Target, a bacterial CBS domain-containing protein: MNSIYEHMSSPVLFIGSELKAKDGIAKMIKNNISSLLVKKNGKYVGILTKTDWVDMVIKEVCDPNTVKVSETMVNPIIKIDMNETMAKASSLFEERYIRHLAVTRNDEIVGILSVKDLEKYYCQLHDKVGIAHY

Starting binder, a nanobody: EVQLVESGGGLVQPGGSLRLSCAASDYRFPINVMGWYRQAPGKGREFVAAITKKGTPNYADSVKGRFTISRDNSKNTVYLQMNSLRAEDTAVYYCAAWVLSTQGSTYWGQGTQVTVSS

Modelled complex:
């Protein structure tokens, strides 16, 4: 099975764009997830990730106590239909030079797919078929 | 890849002022943060200031009250106004840009020399 819906992170949670980024990180920790959708005025406008926030704080480029979600999120959101293949997702990551995709069902966002999810899929594929010998 | 072009460095007397500029080009996505680092001879590179796309600044303690960072999003250009310059501000100043959407994340300029000498 190589369809995106079998490899995406779901269900998705969200946070408001004007909240502090650290509140989004706390929500991710509470729910044992690594990313959140960002919502503004009823629309999804970005993706907040734990890794990017930590990187910006370590590099001292933002104040961890005051920086808002909207200032540290991945934007814009790039979408892909959940029934597309992991190969299509791989092409889109490379073509757009991006790390995250919002996964849709009937244009409604239902999941998030990351380059890390793609790497995990290819590692699993290598294990199943012994790709190292080819 | 994002390209950063710096300008405005030079020689200045203590107490003087300089204004650095850095323009970004070749970007595919919004630049989330632009900022400045500096490296004095024999020292590691240190953070100076950064500003988010929404205009929220952050400063190193050593420059607060003397330096002001600003950003023109229409030109994707960051500025560093440096006032009350001191000898310890002498360094190569590097522009940096953070693009969270891309796999590379962080981009650097070539650096511009600032020399504060009596």
């Amino acid at each position: 099975m190589n369809s995106i819906y079998e490899h995406m992170s779901s269900p998705v949670l969200f946070i408001g764009s004007e909240l502090k980024a650290k509140d989004g990180i706390a929500k991710m920790i509470k729910n044992n997830i690594s990313s959140l959708l960002v919502k503004k005025n009823g629309k999804y406008v970005g993706i907040l990730t734990k890794t990017d926030w930590v990187d910006m704080v370590i590099k001292e480029v933002c104040d961890p106590n005051t920086v808002k979600v909207s200032e540290t999120m991945v934007n814009p959101i790039i979408k892909i239909d959940m029934n597309e293949t992991m190969a299509k997702a791989s092409s889109l990551f490379e073509e757009r030079y991006i790390r995250h995709l919002a996964v849709t069902r009937n244009d409604e966002i239902v999941g998030i797919l990351s380059v890390k999810d793609l790497e995990k899929y290819y590692c699993q594929l290598h294990d199943k078929v012994g790709i190292a010998h080819y | 890849e994002v390209q950063l072009v710096e300008s405005g460095g030079g020689l200045v007397q203590p107490g003087g002022s300089l204004r650095l500029s850095c323009a970004a080009s070749d970007y595919r996505f919004p630049i989330n943060v632009m900022g400045w680092y500096r490296q004095a001879p024999g020292k590691g590179r240190e953070f100076v200031a950064a500003i988010t796309k929404k205009g929220t600044p952050n400063y190193a303690d050593s420059v607060k009250g003397r330096f002001t960072i600003s950003r023109d999003n229409s030109k994707n250009t960051v500025y560093l106004q440096m006032n009350s310059l001191r000898a310890e501000d002498t360094a190569v100043y590097y522009c940096a840009a953070w693009v969270l959407s891309t796999q590379g994340s962080t981009y650097w300029g070539q650096g511009t020399q600032v020399t504060v000498s009596s």

The site spans target Asp52 to Cys62, Lys68 to Ile78, and a stretch around Tyr97, Ile98 and Arg99. All three binder CDRs and part of the framework engage it. Numbering is sequential along each chain. The structures are modeled, so every effect on binding is a prediction rather than a measurement.

Problem 1. The starting design is the running best. What does P30V in CDR1 do?

Solution. It is predicted to impair binding severely. Binder Pro30 only grazes target Asn75 and Pro76, and the variant has no reliable placement. Such light contact does not explain the loss, though proline's rigid ring may shape the loop.

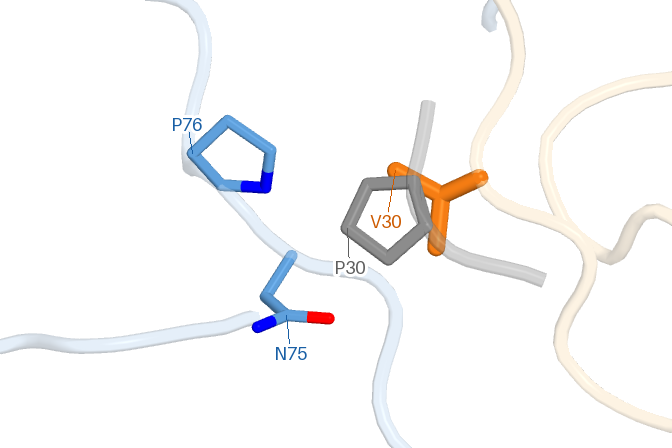
P30V beside target Asn75 and Pro76, with the old side chain gray, the new orange and target residues blue. Only one of the repeated predictions is pictured each time, with dashes for its possible hydrogen bonds; only those that persist from model to model count as bonds in the text.

Problem 2. How does A50E/S105Q, spanning CDR2 and CDR3, fare?

Solution. The pair is predicted to be very harmful. Binder Ala50 rests on target Val61, while binder Ser105 brushes target Arg99. Burying a charge against valine could be costly, but the new pose is uncertain and neither substitution is isolated.

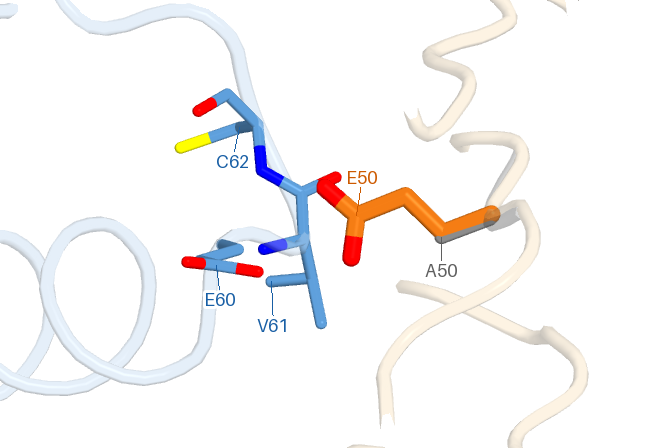
A50E laid onto the earlier pose, near target Glu60, Val61 and Cys62.

Problem 3. What follows from V33S/T102V in CDR1 and CDR3?

Solution. A large impairment is predicted. Binder Val33 lightly touches target Met56 and Val61. Binder Thr102 lies against target Tyr97, and its backbone hydrogen-bonds to target Arg99. Valine could in principle keep both contacts, so without a dependable pose the cause stays open.

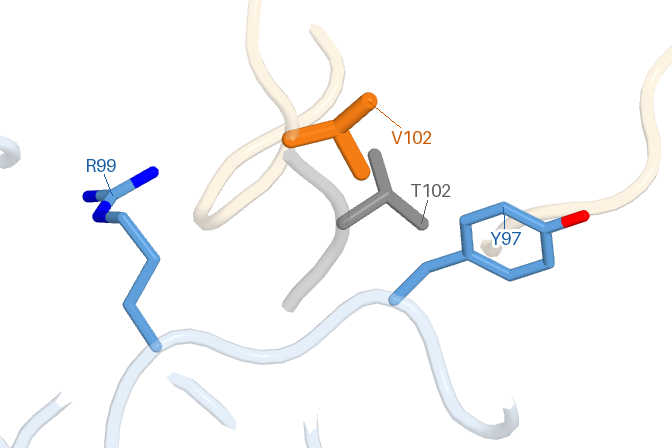
T102V with target Tyr97 and Arg99.

Problem 4. What is the effect of Y107M in CDR3?

Solution. This trial is predicted to impair binding greatly. Binder Tyr107 scarcely reaches target Tyr97, and the variant's position is unresolved. The contacts offer little explanation, but the aromatic ring might support CDR3 itself.

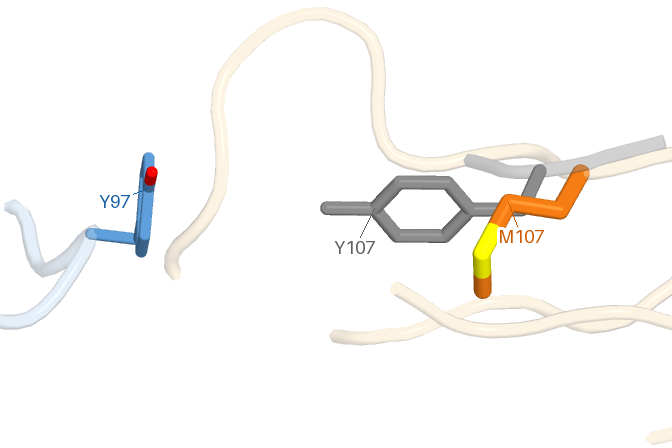
Y107M near target Tyr97.

Problem 5. How does T102W in CDR3 compare with the running best?

Solution. It is predicted to be harmful. Tryptophan may be too bulky where binder Thr102 fits against target Tyr97 and Arg99, although no trustworthy pose confirms this.

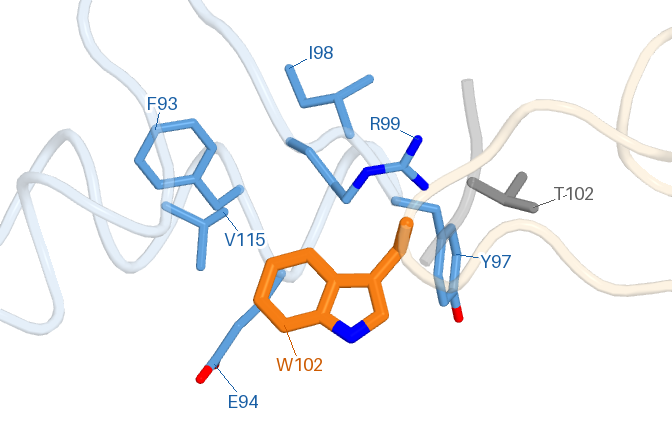
T102W among target Phe93, Tyr97, Ile98, Arg99 and Val115.

Problem 6. What happens with N32Q/V33M in CDR1?

Solution. Together they are predicted to impair binding sharply. Binder Asn32 hydrogen-bonds to the backbone of target Met73, and binder Val33 sits near target Met56 and Val61. Two longer side chains may crowd this area, but the complex cannot be modeled with confidence.

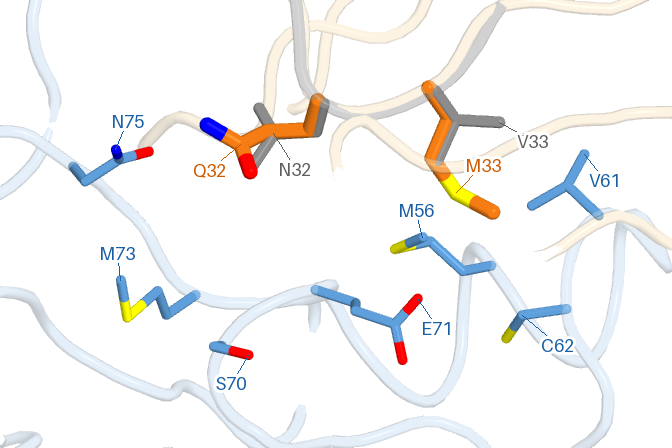
N32Q/V33M laid onto the earlier pose, near target Met56, Val61, Met73 and Asn75.

Problem 7. What does A50M in CDR2 do?

Solution. Methionine is predicted to be very harmful here, and it leaves the pose uncertain. Both larger replacements for binder Ala50 appear in much poorer designs, suggesting little room against target Val61, even for a hydrophobic group.

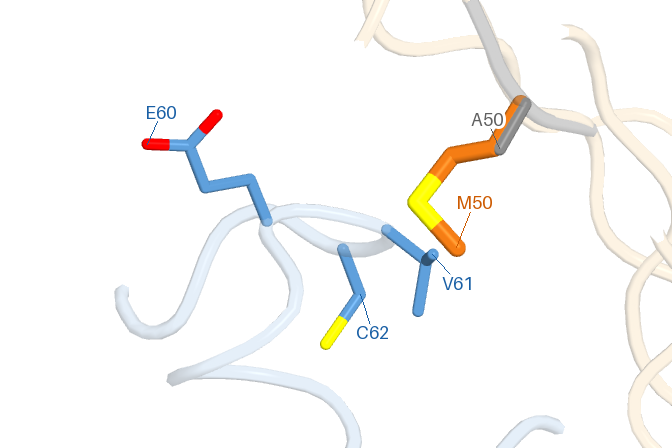
A50M laid onto the earlier pose, beside target Glu60, Val61 and Cys62.

Problem 8. How does T106N in CDR3 fare?

Solution. It is predicted to impair binding. Binder Thr106 hydrogen-bonds to target Lys59, which asparagine only skims. Binder Lys54, Leu100 and Ser101 also lose hydrogen bonds to target Ser70, Arg99 and Asn75, respectively. A short hydroxyl side chain seems better placed here than an amide.

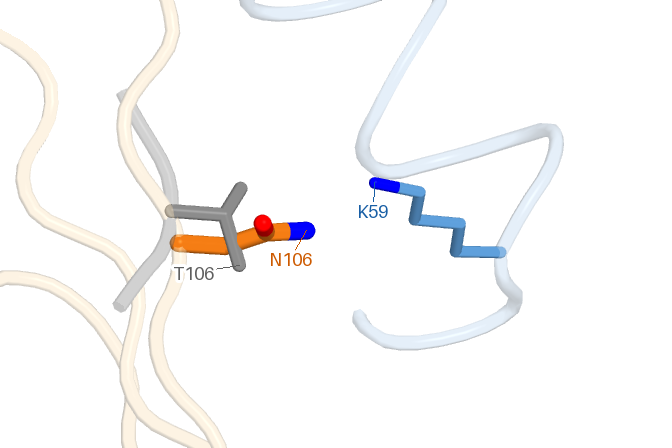
T106N next to target Lys59.

Problem 9. What is the outcome of G104M in CDR3?

Solution. The substitution is predicted to be harmful. Binder Gly104 hardly meets target Tyr97, whereas methionine packs against target Asp52 and Asp55 in a shifted pose. Other contacts appear, including binder Thr102 on target Ile78. However, binder Phe29 leaves target Ile98, binder Asn32 loses its bond to target Met73, and binder Lys54 loses its salt bridge to target Glu18. The new packing apparently does not repay the disruption.

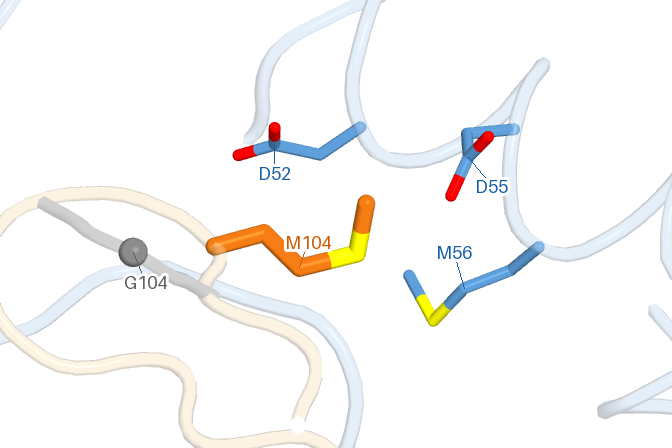
G104M by target Asp52, Asp55 and Met56, with the old binder laid onto the new pose.

Problem 10. What follows from S101G in CDR3?

Solution. It is predicted to improve binding and becomes the running best. Binder Ser101 hydrogen-bonds to the backbone of target Asn75. Glycine instead uses its own backbone to bond with target Asp52 and the backbone of target Arg99. Binder Gln103 gains a backbone-to-backbone bond with target Tyr97. Glycine's flexibility may let the two main chains pair, offsetting the contacts that binder Leu100 and Gln103 lose with target Arg99 and the lost salt bridge to target Glu18.

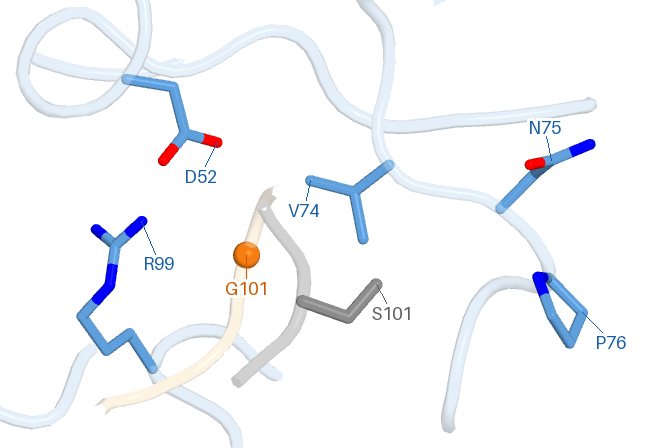
S101G with target Asp52, Val74, Asn75, Pro76 and Arg99.

Problem 11. What does G101Q do at the same position?

Solution. Glutamine is predicted to be helpful and is carried forward. It keeps the backbone pairing with target Arg99, packs against target Val74 and Ile98, and hydrogen-bonds to the backbones of target Asn75 and Pro76. Binder Phe29 also gains contact with target Ile78, as do binder Pro30 and Asn32 with target Asn75. Smallness was therefore probably not the key. Both replacements allow backbone pairing, and glutamine adds reach that serine lacks.

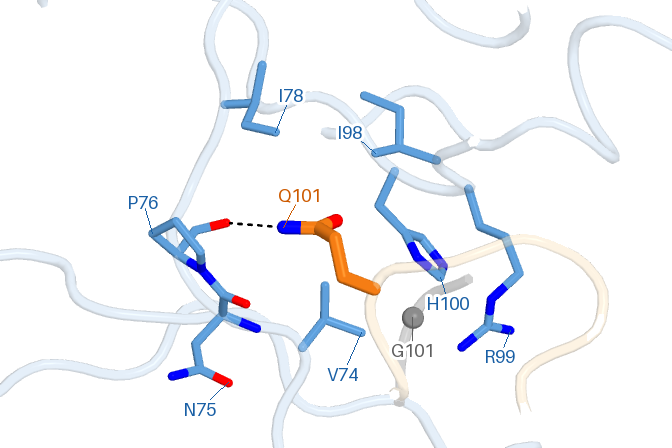
G101Q among target Val74, Asn75, Pro76, Ile98 and Arg99.

Problem 12. How does K54E in CDR2 fare?

Solution. The charge reversal is predicted to improve binding and joins the running best. Before the change, binder Lys54 is again modeled in a salt bridge with target Glu18, but it lies near the positive target Lys68. Glutamate forms a salt bridge with Lys68 instead and keeps the hydrogen bond to target Ser70. Binder Lys53 takes over from binder Asn32 in bonding to target Asn75. Turning repulsion into attraction plausibly outweighs the new like-charge approach to target Glu71.

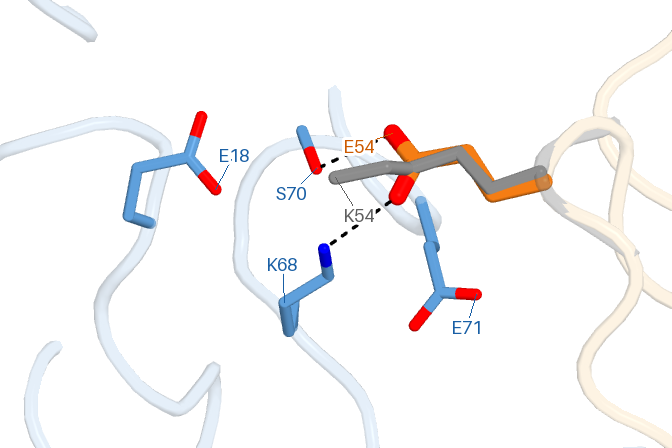
K54E with target Glu18, Lys68, Ser70 and Glu71.

Problem 13. What happens with F29Y/W98I in CDR1 and CDR3?

Solution. The pair is predicted to be helpful, and both are kept. Binder Phe29 packs against target Ile78 and Ile98. Tyrosine retains the latter contact and adds a hydrogen bond to the backbone of target Arg96. At binder position 98, isoleucine covers target Val61 as tryptophan does. The new hydroxyl is a plausible contributor, but this trial cannot divide the credit.

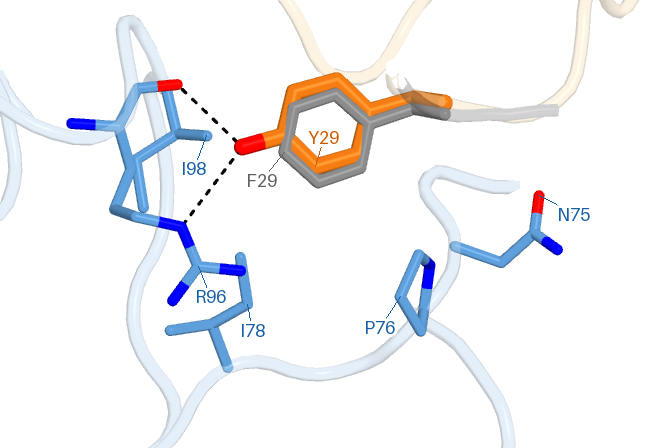
F29Y near target Pro76, Ile78, Arg96 and Ile98.

Problem 14. What is the effect of T106S in CDR3?

Solution. It is predicted to be harmless but no real gain, so the running best keeps threonine. Serine preserves the hydrogen bond to target Lys59, and binder Tyr29 picks up contact with target Ile78. Alongside T106N, this suggests that the hydroxyl matters more than the methyl group.

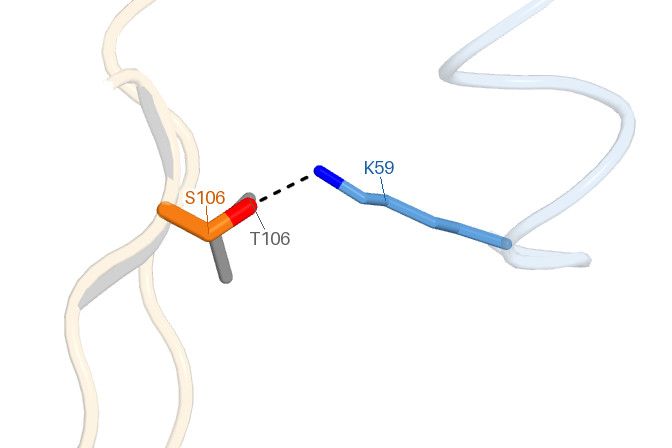
T106S beside target Lys59.

Problem 15. How does N32W/Y107I in CDR1 and CDR3 fare?

Solution. The combination is predicted to impair binding severely. At binder position 32, tryptophan trades the bond to target Met73 for one to the backbone of target Glu71, and it packs against target Met56 and Thr72. Binder Ile107 lacks tyrosine's faint contact with target Tyr97. Meanwhile, binder Tyr29 loses target Arg96 and Ile98, and binder Pro30 loses target Asn75. CDR1 appears dislodged, though either substitution could be responsible.

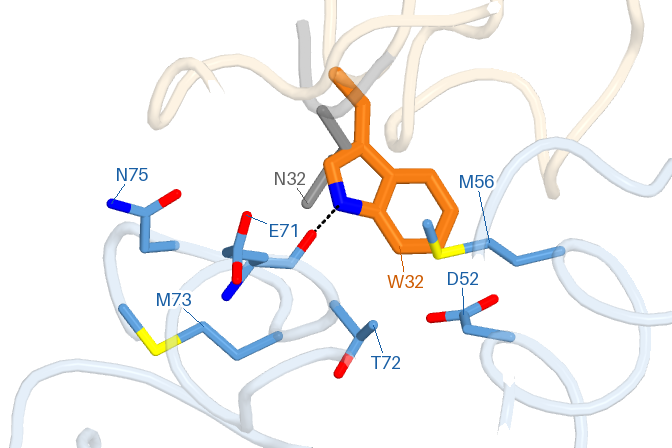
N32W among target Met56, Glu71, Thr72, Met73 and Asn75.

The overall best carries F29Y/K54E/W98I/S101Q. Its interface is modeled with confidence, and it is predicted to bind far better than the starting design.

Final sequence: EVQLVESGGGLVQPGGSLRLSCAASDYRYPINVMGWYRQAPGKGREFVAAITKEGTPNYADSVKGRFTISRDNSKNTVYLQMNSLRAEDTAVYYCAAIVLQTQGSTYWGQGTQVTVSS

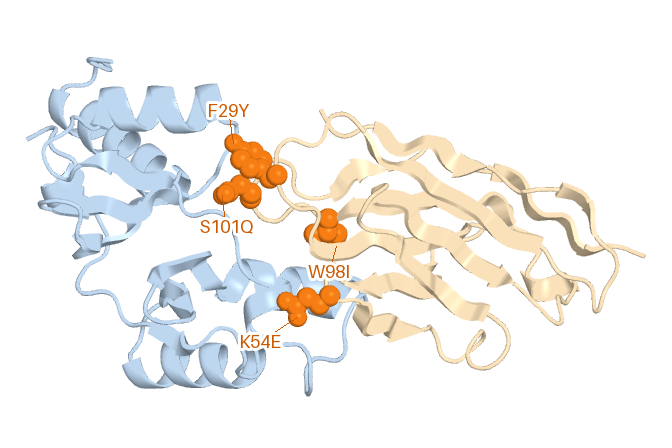
The final complex, with the target pale blue, the binder pale orange and side chains that differ from the start as orange spheres.

The predictions favor a binder that hydrogen-bonds to this target's exposed backbone while covering the hydrophobic side chains nearby. In CDR3, that means Leu100 against target Met56 and Thr72, a long polar Gln101 reaching target Val74 to Pro76, and Thr102 and Gln103 along target Tyr97 to Arg99. They also favor an acid at binder position 54 facing target Lys68, and a small hydroxyl side chain at binder position 106 for target Lys59.

Target Val61 suits a hydrophobic surround of binder Phe47, a small Ala50 and Ile98, the last favored jointly with binder Tyr29. Binder Thr52 and Thr56 supply hydrogen bonds to target Glu71, as binder Asn32 does to target Met73. Within the binder, the predictions argue against bulk at positions 50, 102 and 104, against replacing Pro30 or Tyr107, and, from paired substitutions only, against enlarging Asn32.